# A nanobody interface with ribosomal protein mL49

The target is mL49 from Mucorineae, a protein of the large subunit of the mitochondrial ribosome. The sequence may cover only one domain.

Target: MSLSRLFTISAIQTSKRFYSTPTYFVSRTTNKGLPVYSEYKNGGTRLLTIVRRIKGDANALIKDINADFPEAVVSLNAKTQQVVIKGHHVNEIKEWLINKGF

Starting nanobody (VHH): QLQLVESGGGLVQAGGSLRLSCTASGRPFYMGWFRQGPGKEREFVASILWYSGTPYYADSVKGRFTISRDNAKNTLYLQMNSLKSEDTAVYYCAKINALSSDYYNISPSYVSVWGKGTRVTVSS

A model of the two together, with the target as the first chain:
């Protein structure tokens, strides 16, 4: 990380070098946690999973999520640059981001 | 590509124990066990998130079965205790590709890679 994970950065590990600039990346918080959160809508009757701190092409992130989870309902809040996933999936999305190298 | 190879099945007396193993040839992520009893559809048994080790269990096995993994060996396990005749089935290791609305009863349609299965027979 030295090498890195940044870059700029991005796991990489999936046989891609983290030294090339990715189409998008998800920045960890200052405590090194992944910025994935639950949000409630309609007075708590609808759960959402929100991915924050996205740099670059958030639509490419959505495409990658749907490639691995074809039935997931995923949208972009373009004003906030946040990816919104229907349902409560915080742990699963964090694990998926780790698998992708973030 | 991920390939899954199960082992550890066999014949066991009711009340006994058995441990199944599944070696993955690729990078695991969201893995689980399903089973198919005679004349039945495949049904969910247990799943695990690979990196945290967070498990989910079907109600029928909760408290008796434990799913786990060994990251160094790239191997998924299912420890089956207090076995009953109803547990007789072919057990399948599976890669799950879905964000389910019910993580305690995952449909087989969400599985993208199946192992070949290992047979467990529980005799009384």

Numbering runs sequentially along each chain rather than by an antibody scheme. The target's site combines a helical face (N91, E92, I93, E95, W96, I98, N99, K100), a segment from D68 to A72, loop residues H88 and H89, and I85 on a strand.

Structures and outcomes alike are computed, not measured, with each effect judged by comparing modelled interfaces. Every candidate applies edits to the best binder so far, the incumbent, and is compared with it.

## The rim and the face around target F69 and E92

Candidate 1 is P28Q/A98K/P108D. Binder P28 grazes target N99, binder A98 grazes target F69, and binder P108 has no lasting contact. Predicted binding is stronger, and this becomes the incumbent. The new side chains engage the target no more than the old ones, but binder Y30 now rests against target E92, and binder Y103 takes over from Y56 in hydrogen bonding to that glutamate. The contacts do not clearly explain the gain.

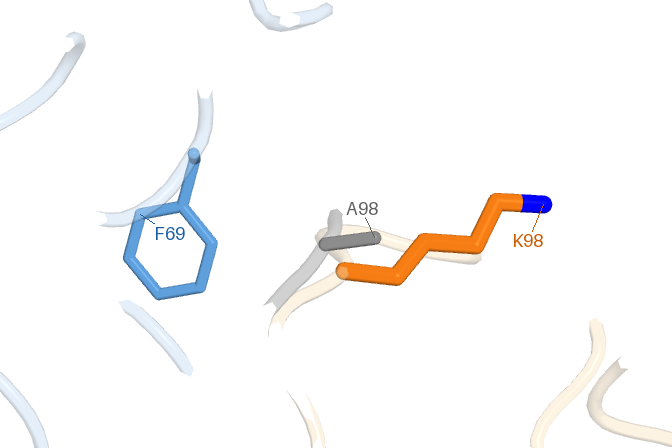
Binder edit A98K beside target F69, with the old side chain gray, the new one orange and the target blue. The close-ups each come from a single predicted structure, whose polar contacts are dashed; some don't hold up in repeat predictions, and the text doesn't count them.

Candidate 2, F29N/L49I/L99S, changes three hydrophobic residues. Binder F29 lies against target F69, E95, W96 and N99; binder L49 against target N91, E92 and E95; and binder L99 against target F69, H89, E92 and I93. The result is a large predicted loss, with no reliable placement of the nanobody. Small polar residues at binder positions 29 and 99 probably leave the hydrophobic surface around target F69 uncovered, though the edits cannot be separated.

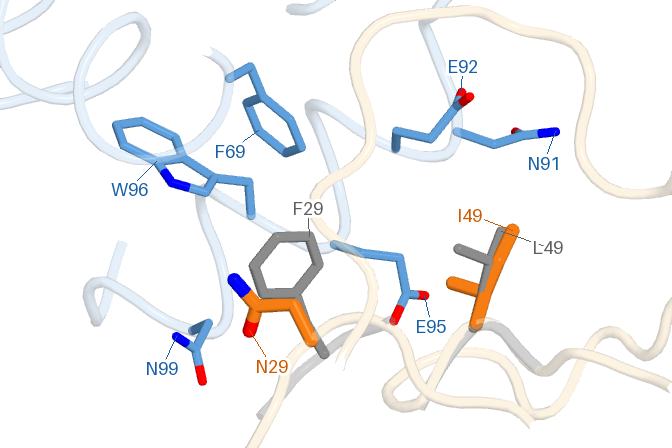
F29N/L49I overlaid on the earlier pose, near target F69, E92, E95 and W96.

Candidate 3 makes Y104S/I106L, at positions with no persistent target contact. The pair is predicted to be helpful and is carried forward. Neither new residue settles on the target, so the effect is probably indirect, perhaps through the shape of the binder's third loop. Binder K98 now leans on target E71, and hydrogen bonds return from binder Y56 to target E92 and from binder Y103 to target H89, while some other contacts lapse.

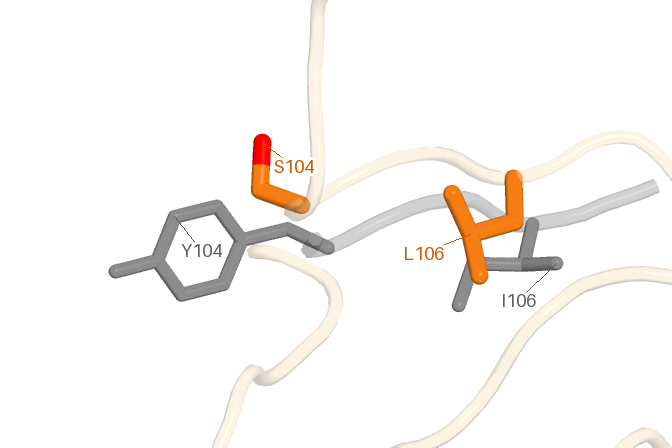
The binder edits Y104S/I106L, with no target residue close enough to draw.

Candidate 4 is F29Y/N97Q/S100M/Y103K. Binder F29 sits against target F69, E95, W96 and N99, while binder N97 and S100 only brush the site. Binder Y103 lies across target H89 and E92, hydrogen bonding to the histidine. Predicted binding is much weaker. Binder K103 forms a salt bridge with target E92, but binder Y29 loses target F69 and E95, and the other new residues remain marginal. The added hydroxyl may keep the ring from seating properly.

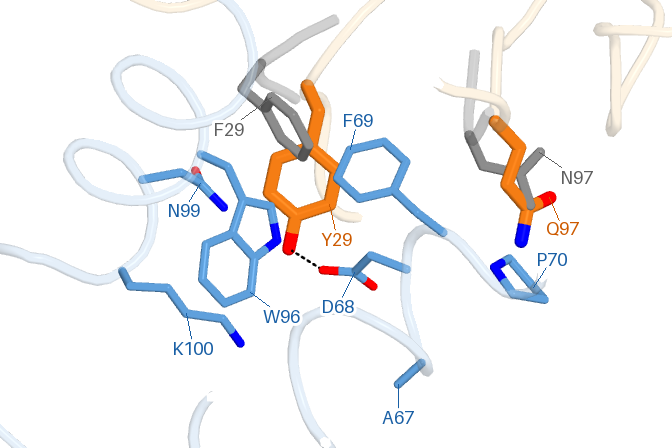
F29Y/N97Q among target D68, F69, P70, W96 and N99.

## The target helix from N91 to N99 and its flanks

Candidate 5 is Q28L/L49F/Y51T. Binder Q28 has no stable partner, and binder L49 touches target N91, E92 and E95. Binder Y51 covers target E95, I98 and N99, with a backbone hydrogen bond to the glutamate and a hydrogen bond to the asparagine. This is a poorer predicted binder, so candidate 3 stays. Binder L28 gains a backbone hydrogen bond to target N99, but binder F49 loses target N91 and binder T51 loses target E95. Also gone are backbone bonds from binder W50 and S52 to target E95 and the bond from binder Y56 to target E92, losses that may outweigh the additions.

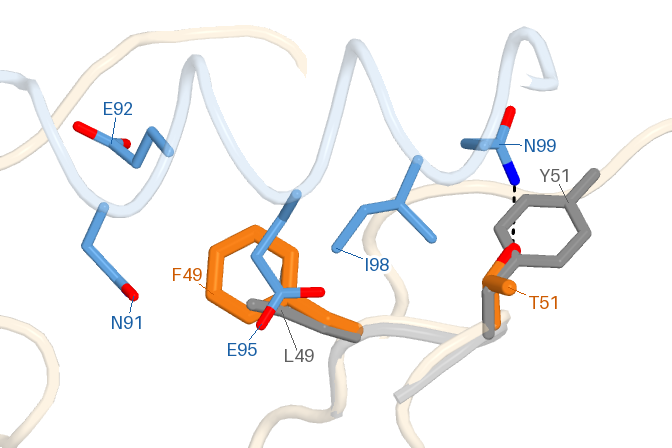
Y51T/L49F near target N91, E92, E95, I98 and N99, with the old binder overlaid on the new pose.

Candidate 6 makes Y56L/L99N. Binder Y56 hydrogen bonds to target E92, and binder L99 nestles among target F69, H89 and E92. The edits are predicted to be very harmful, and no dependable complex emerges. Asparagine is close to leucine in size but costly to bury without hydrogen bonding partners, which could matter alongside the missing tyrosine hydroxyl.

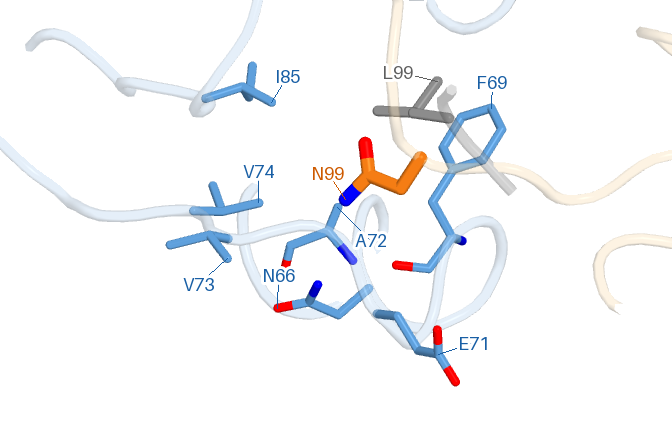
Binder edit L99N overlaid on the earlier pose, near target F69, E71, A72 and I85.

Candidate 7 is L49D/S52F/Y103R. Binder L49 rests on target N91, E92 and E95, binder S52 hydrogen bonds to target E95, and binder Y103 meets target H89 and E92. Predicted binding is far weaker, and the nanobody's position becomes uncertain. An aspartate facing the target's glutamates is a plausible cause, as is replacing a serine hydroxyl with a bulky ring.

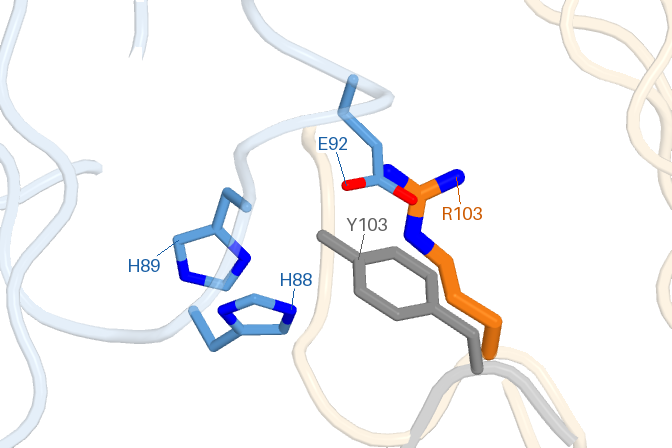
Y103R overlaid on the earlier pose, beside target H88, H89 and E92.

Candidate 8 combines L49F/Y51N/K98G/N105S. Binder L49 and Y51 line the target helix, binder K98 forms a salt bridge with target E71, and binder N105 has no regular contact. The predicted loss is large, leaving no trustworthy pose to inspect. Glycine cannot keep the salt bridge and may loosen the loop, while asparagine offers the helix less surface than tyrosine.

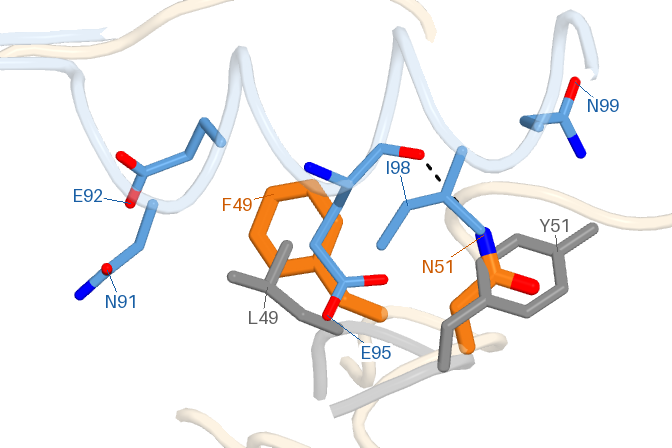
Y51N/L49F with target N91, E92, E95, I98 and N99.

Candidate 9, Q28L/L49F/Y51T/Y103Q, repeats candidate 5 and also replaces binder Y103, which contacts target H89 and E92. It is a better predicted binder and becomes the incumbent. Binder Q103 lies against target E92 and hydrogen bonds to it. Binder L28 and T51 bond to target N99, binder R27 gains a salt bridge with target D68, and binder Y30 reaches target F69.

Only Y103Q separates this from candidate 5, so in this background it turns a predicted loss into a gain, even though the same hydrogen bonds to target E95 and E92 are given up. Glutamine may suit the shifted pose better than a rigid ring does.

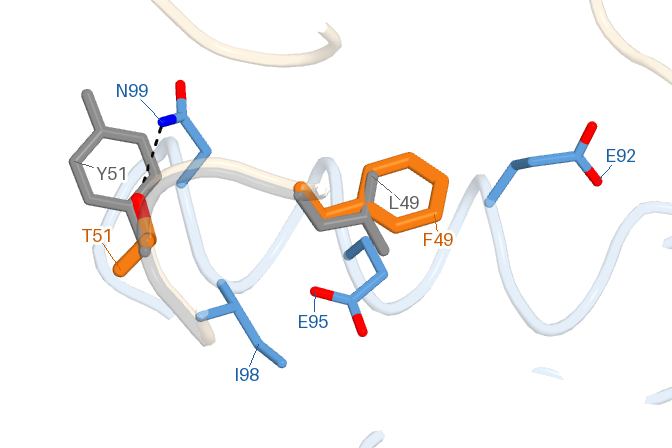
Y51T/L49F near target E92, E95, I98 and N99, with the old binder overlaid on the new pose.

Candidate 10, F49L/T51Y/K98A/Q103Y, restores four starting residues. In the incumbent, binder F49 covers target E92 and E95, binder T51 meets target I98 and N99, and binder K98 and Q103 pair with target E71 and E92 respectively. Predicted binding is much weaker. Several original hydrogen bonds return, but the salt bridges to target E71 and D68 disappear, as does the backbone bond from binder L28. The newer residues seem to support an arrangement that the older contacts cannot match.

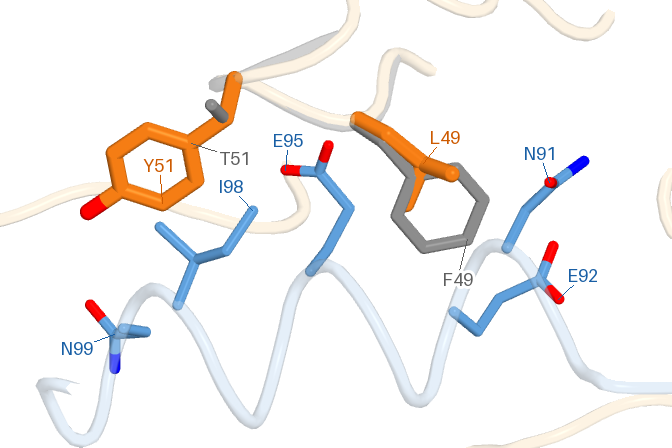
T51Y/F49L near target N91, E92, E95, I98 and N99, with the old binder overlaid on the new pose.

Candidate 11 is F49N/S52Y/N97L. Binder F49 lies over target E92 and E95, binder S52 hydrogen bonds to target E95, and binder N97 touches target P70. The combination is predicted to be strongly harmful. Binder N49 now hydrogen bonds to target E95, binder Y52 presses against that glutamate, and binder L97 meets target D68 and P70. However, binder T51 loses its bond to target N99, and binder T54 its bond to target E95. Exchanging the places of a ring and a small polar group probably disturbs the fit along the helix.

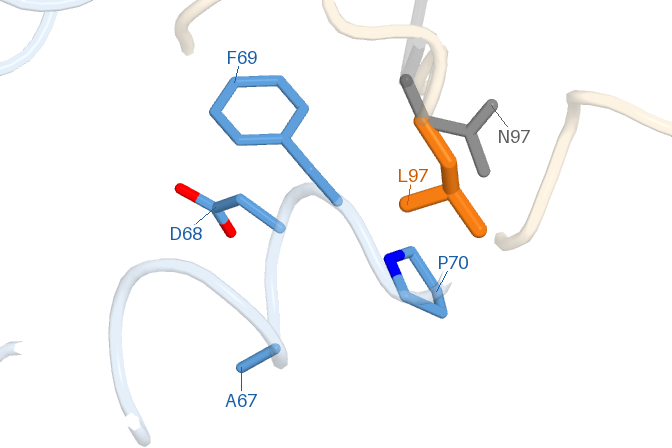
N97L beside target A67, D68, F69 and P70.

## Target N99, the aromatic patch and the D68 to E71 edge

Candidate 12 makes L28N/F29Y. The backbone of binder L28 bonds to target N99, and binder F29 is surrounded by target D68, F69, E95, W96 and N99. This is a far poorer predicted binder. Binder N28 loses its hold, binder Y29 keeps the ring's partners except target D68, and binder Y30, T54 and N97 each lose contact. As in candidate 4, the hydroxyl may be poorly accommodated, although L28N could share responsibility.

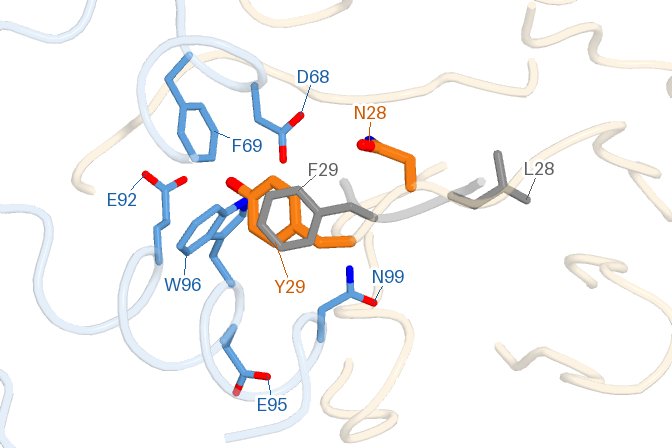
F29Y/L28N among target D68, F69, E95, W96 and N99.

Candidate 13 is T51V/N97I. Binder T51 touches target I98 and hydrogen bonds to target N99, while binder N97 rests on target P70. The edits are predicted to be harmless but bring no clear gain, so candidate 9 stays. Both new residues preserve the packing of the old ones. Hydrogen bonds to target N99 vanish from binder positions 27, 28 and 51, suggesting that they are dispensable or offset by nonpolar contact.

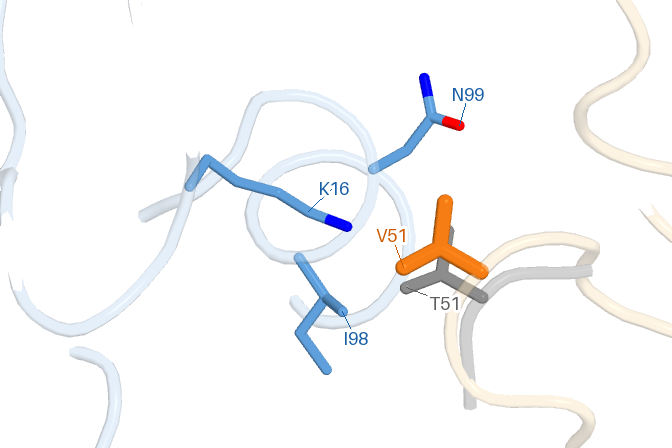
T51V with target K16, I98 and N99.

Candidate 14 is F49I/S52R/L99F. Binder F49 and S52 both meet target E95, and binder L99 sits among target F69, H89 and E92. A large predicted loss follows, without a well-defined complex. Arginine and phenylalanine may be too bulky for the spaces that serine and leucine fill, and isoleucine lacks the flat face of binder F49.

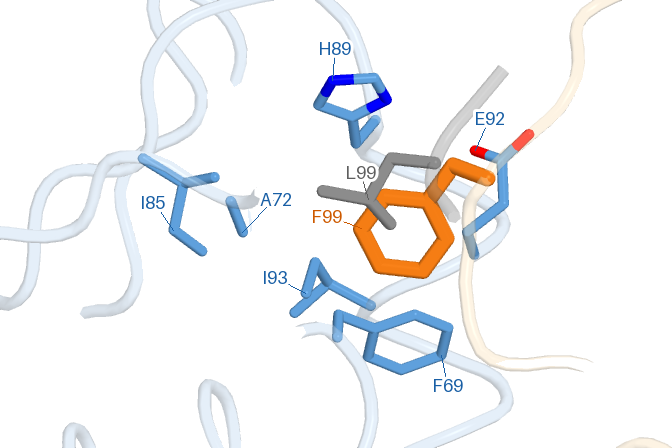
L99F among target F69, A72, I85, H89, E92 and I93.

Candidate 15 makes T51L/K98R/Q103N. The old residues contact target I98 and N99, target E71, and target E92 respectively. Predicted binding is much weaker, and the pose is unresolved. K98R keeps the charge and Q103N keeps the amide, so side chain length or shape may matter at one or more of the three positions.

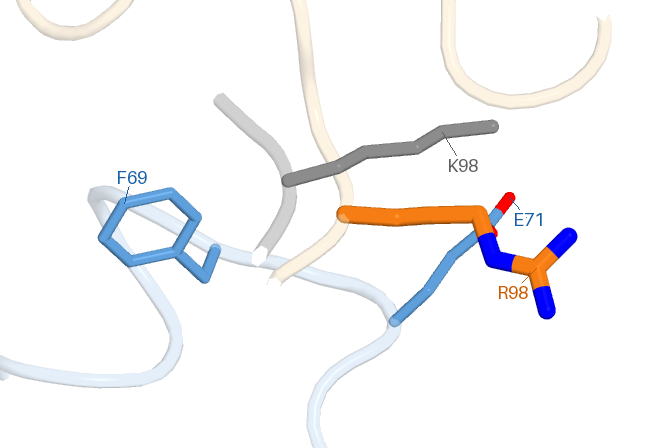
K98R beside target F69 and E71.

Candidate 16 is R27D/F29H. Binder R27 pairs with target D68 and bonds to target N99, though it lies near the like charge of target K100. Binder F29 covers the patch at target F69 and W96. The edits are predicted to be very harmful. Binder D27 finds no lasting partner, and binder H29 retains only target D68 and N99. Losing both the salt bridge and the aromatic packing probably outweighs any relief of repulsion.

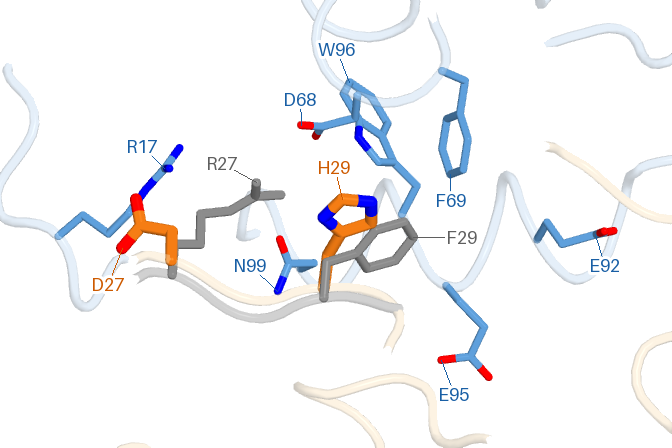
F29H/R27D near target D68, F69, E95, W96 and N99.

Candidate 17 combines F49H/T51M/L99V. Binder F49 and T51 lie along the target helix, and binder L99 reaches target F69, H89 and E92. It is a much poorer predicted binder, with no credible placement. Valine may fall short of leucine's reach, methionine may crowd the helix, and histidine makes the ring more polar, but none of these effects is isolated.

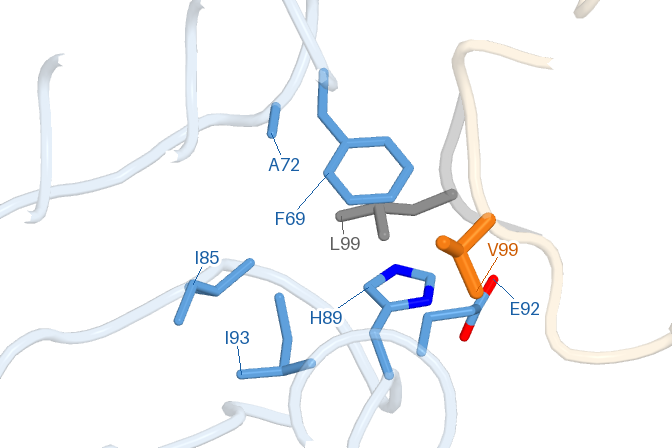
L99V overlaid on the earlier pose, near target F69, H89, E92 and I93.

Candidate 18 makes N97W/K98H. Binder N97 touches target P70, and binder K98 forms its salt bridge with target E71. The predicted loss is large, and the contacts cannot be read with confidence. Tryptophan may overfill a position that accepts isoleucine, while a shorter, mostly neutral histidine is unlikely to keep the charge pair.

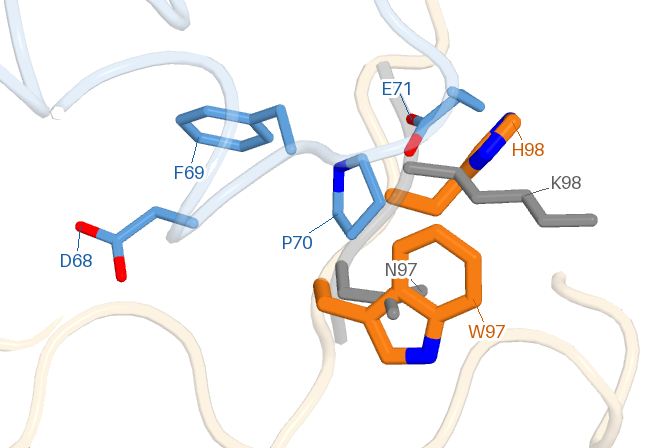
N97W/K98H beside target D68, F69, P70 and E71.

## The whole interface

The best design is candidate 9, a far better predicted binder than the start. It accumulates the edits of candidates 1, 3 and 9, which amount to P28L/L49F/Y51T/A98K/Y103Q/Y104S/I106L/P108D, and its interface is modelled with confidence.

Final nanobody: QLQLVESGGGLVQAGGSLRLSCTASGRLFYMGWFRQGPGKEREFVASIFWTSGTPYYADSVKGRFTISRDNAKNTLYLQMNSLKSEDTAVYYCAKINKLSSDQSNLSDSYVSVWGKGTRVTVSS

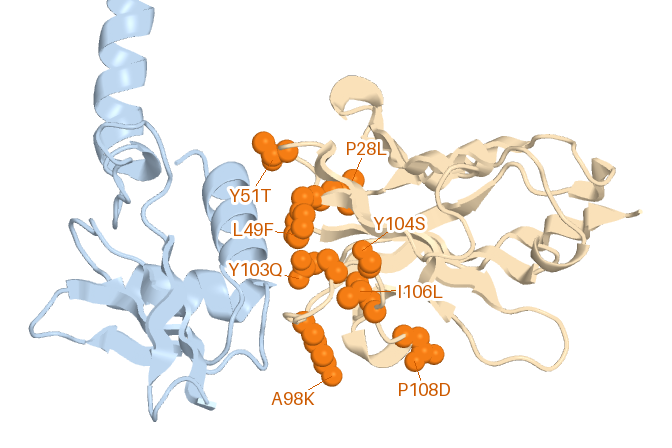
The final complex, with the target pale blue, the binder pale orange and side chains that differ from the start as orange spheres.

The predictions favor a hydrophobic center, with binder F29 on target F69 and W96, and binder L99 among target F69, H89 and E92. Every candidate that changes either shows a large predicted loss, though always with other edits present.

Along the helix, they favor binder F49 over target E92 and E95, together with binder Q103 bonding to target E92. Binder position 51 then suits a compact branched residue, threonine or valine, against target I98, while the small hydroxyl side chains of binder S52 and T54 serve target E95. At the acidic edge, they favor binder R27 opposite target D68 and binder K98 opposite target E71, with asparagine or isoleucine at binder position 97. Binder S104 and L106 are worth keeping as a pair despite lacking direct contacts.

The combinations that the predictions disfavor put more polar residues in the hydrophobic center, resize binder L99, add bulk at binder position 52, place acids opposite the target's acids, or remove the salt bridges. Edits along the helix are best judged together, since the same set can be a predicted loss or gain depending on binder position 103.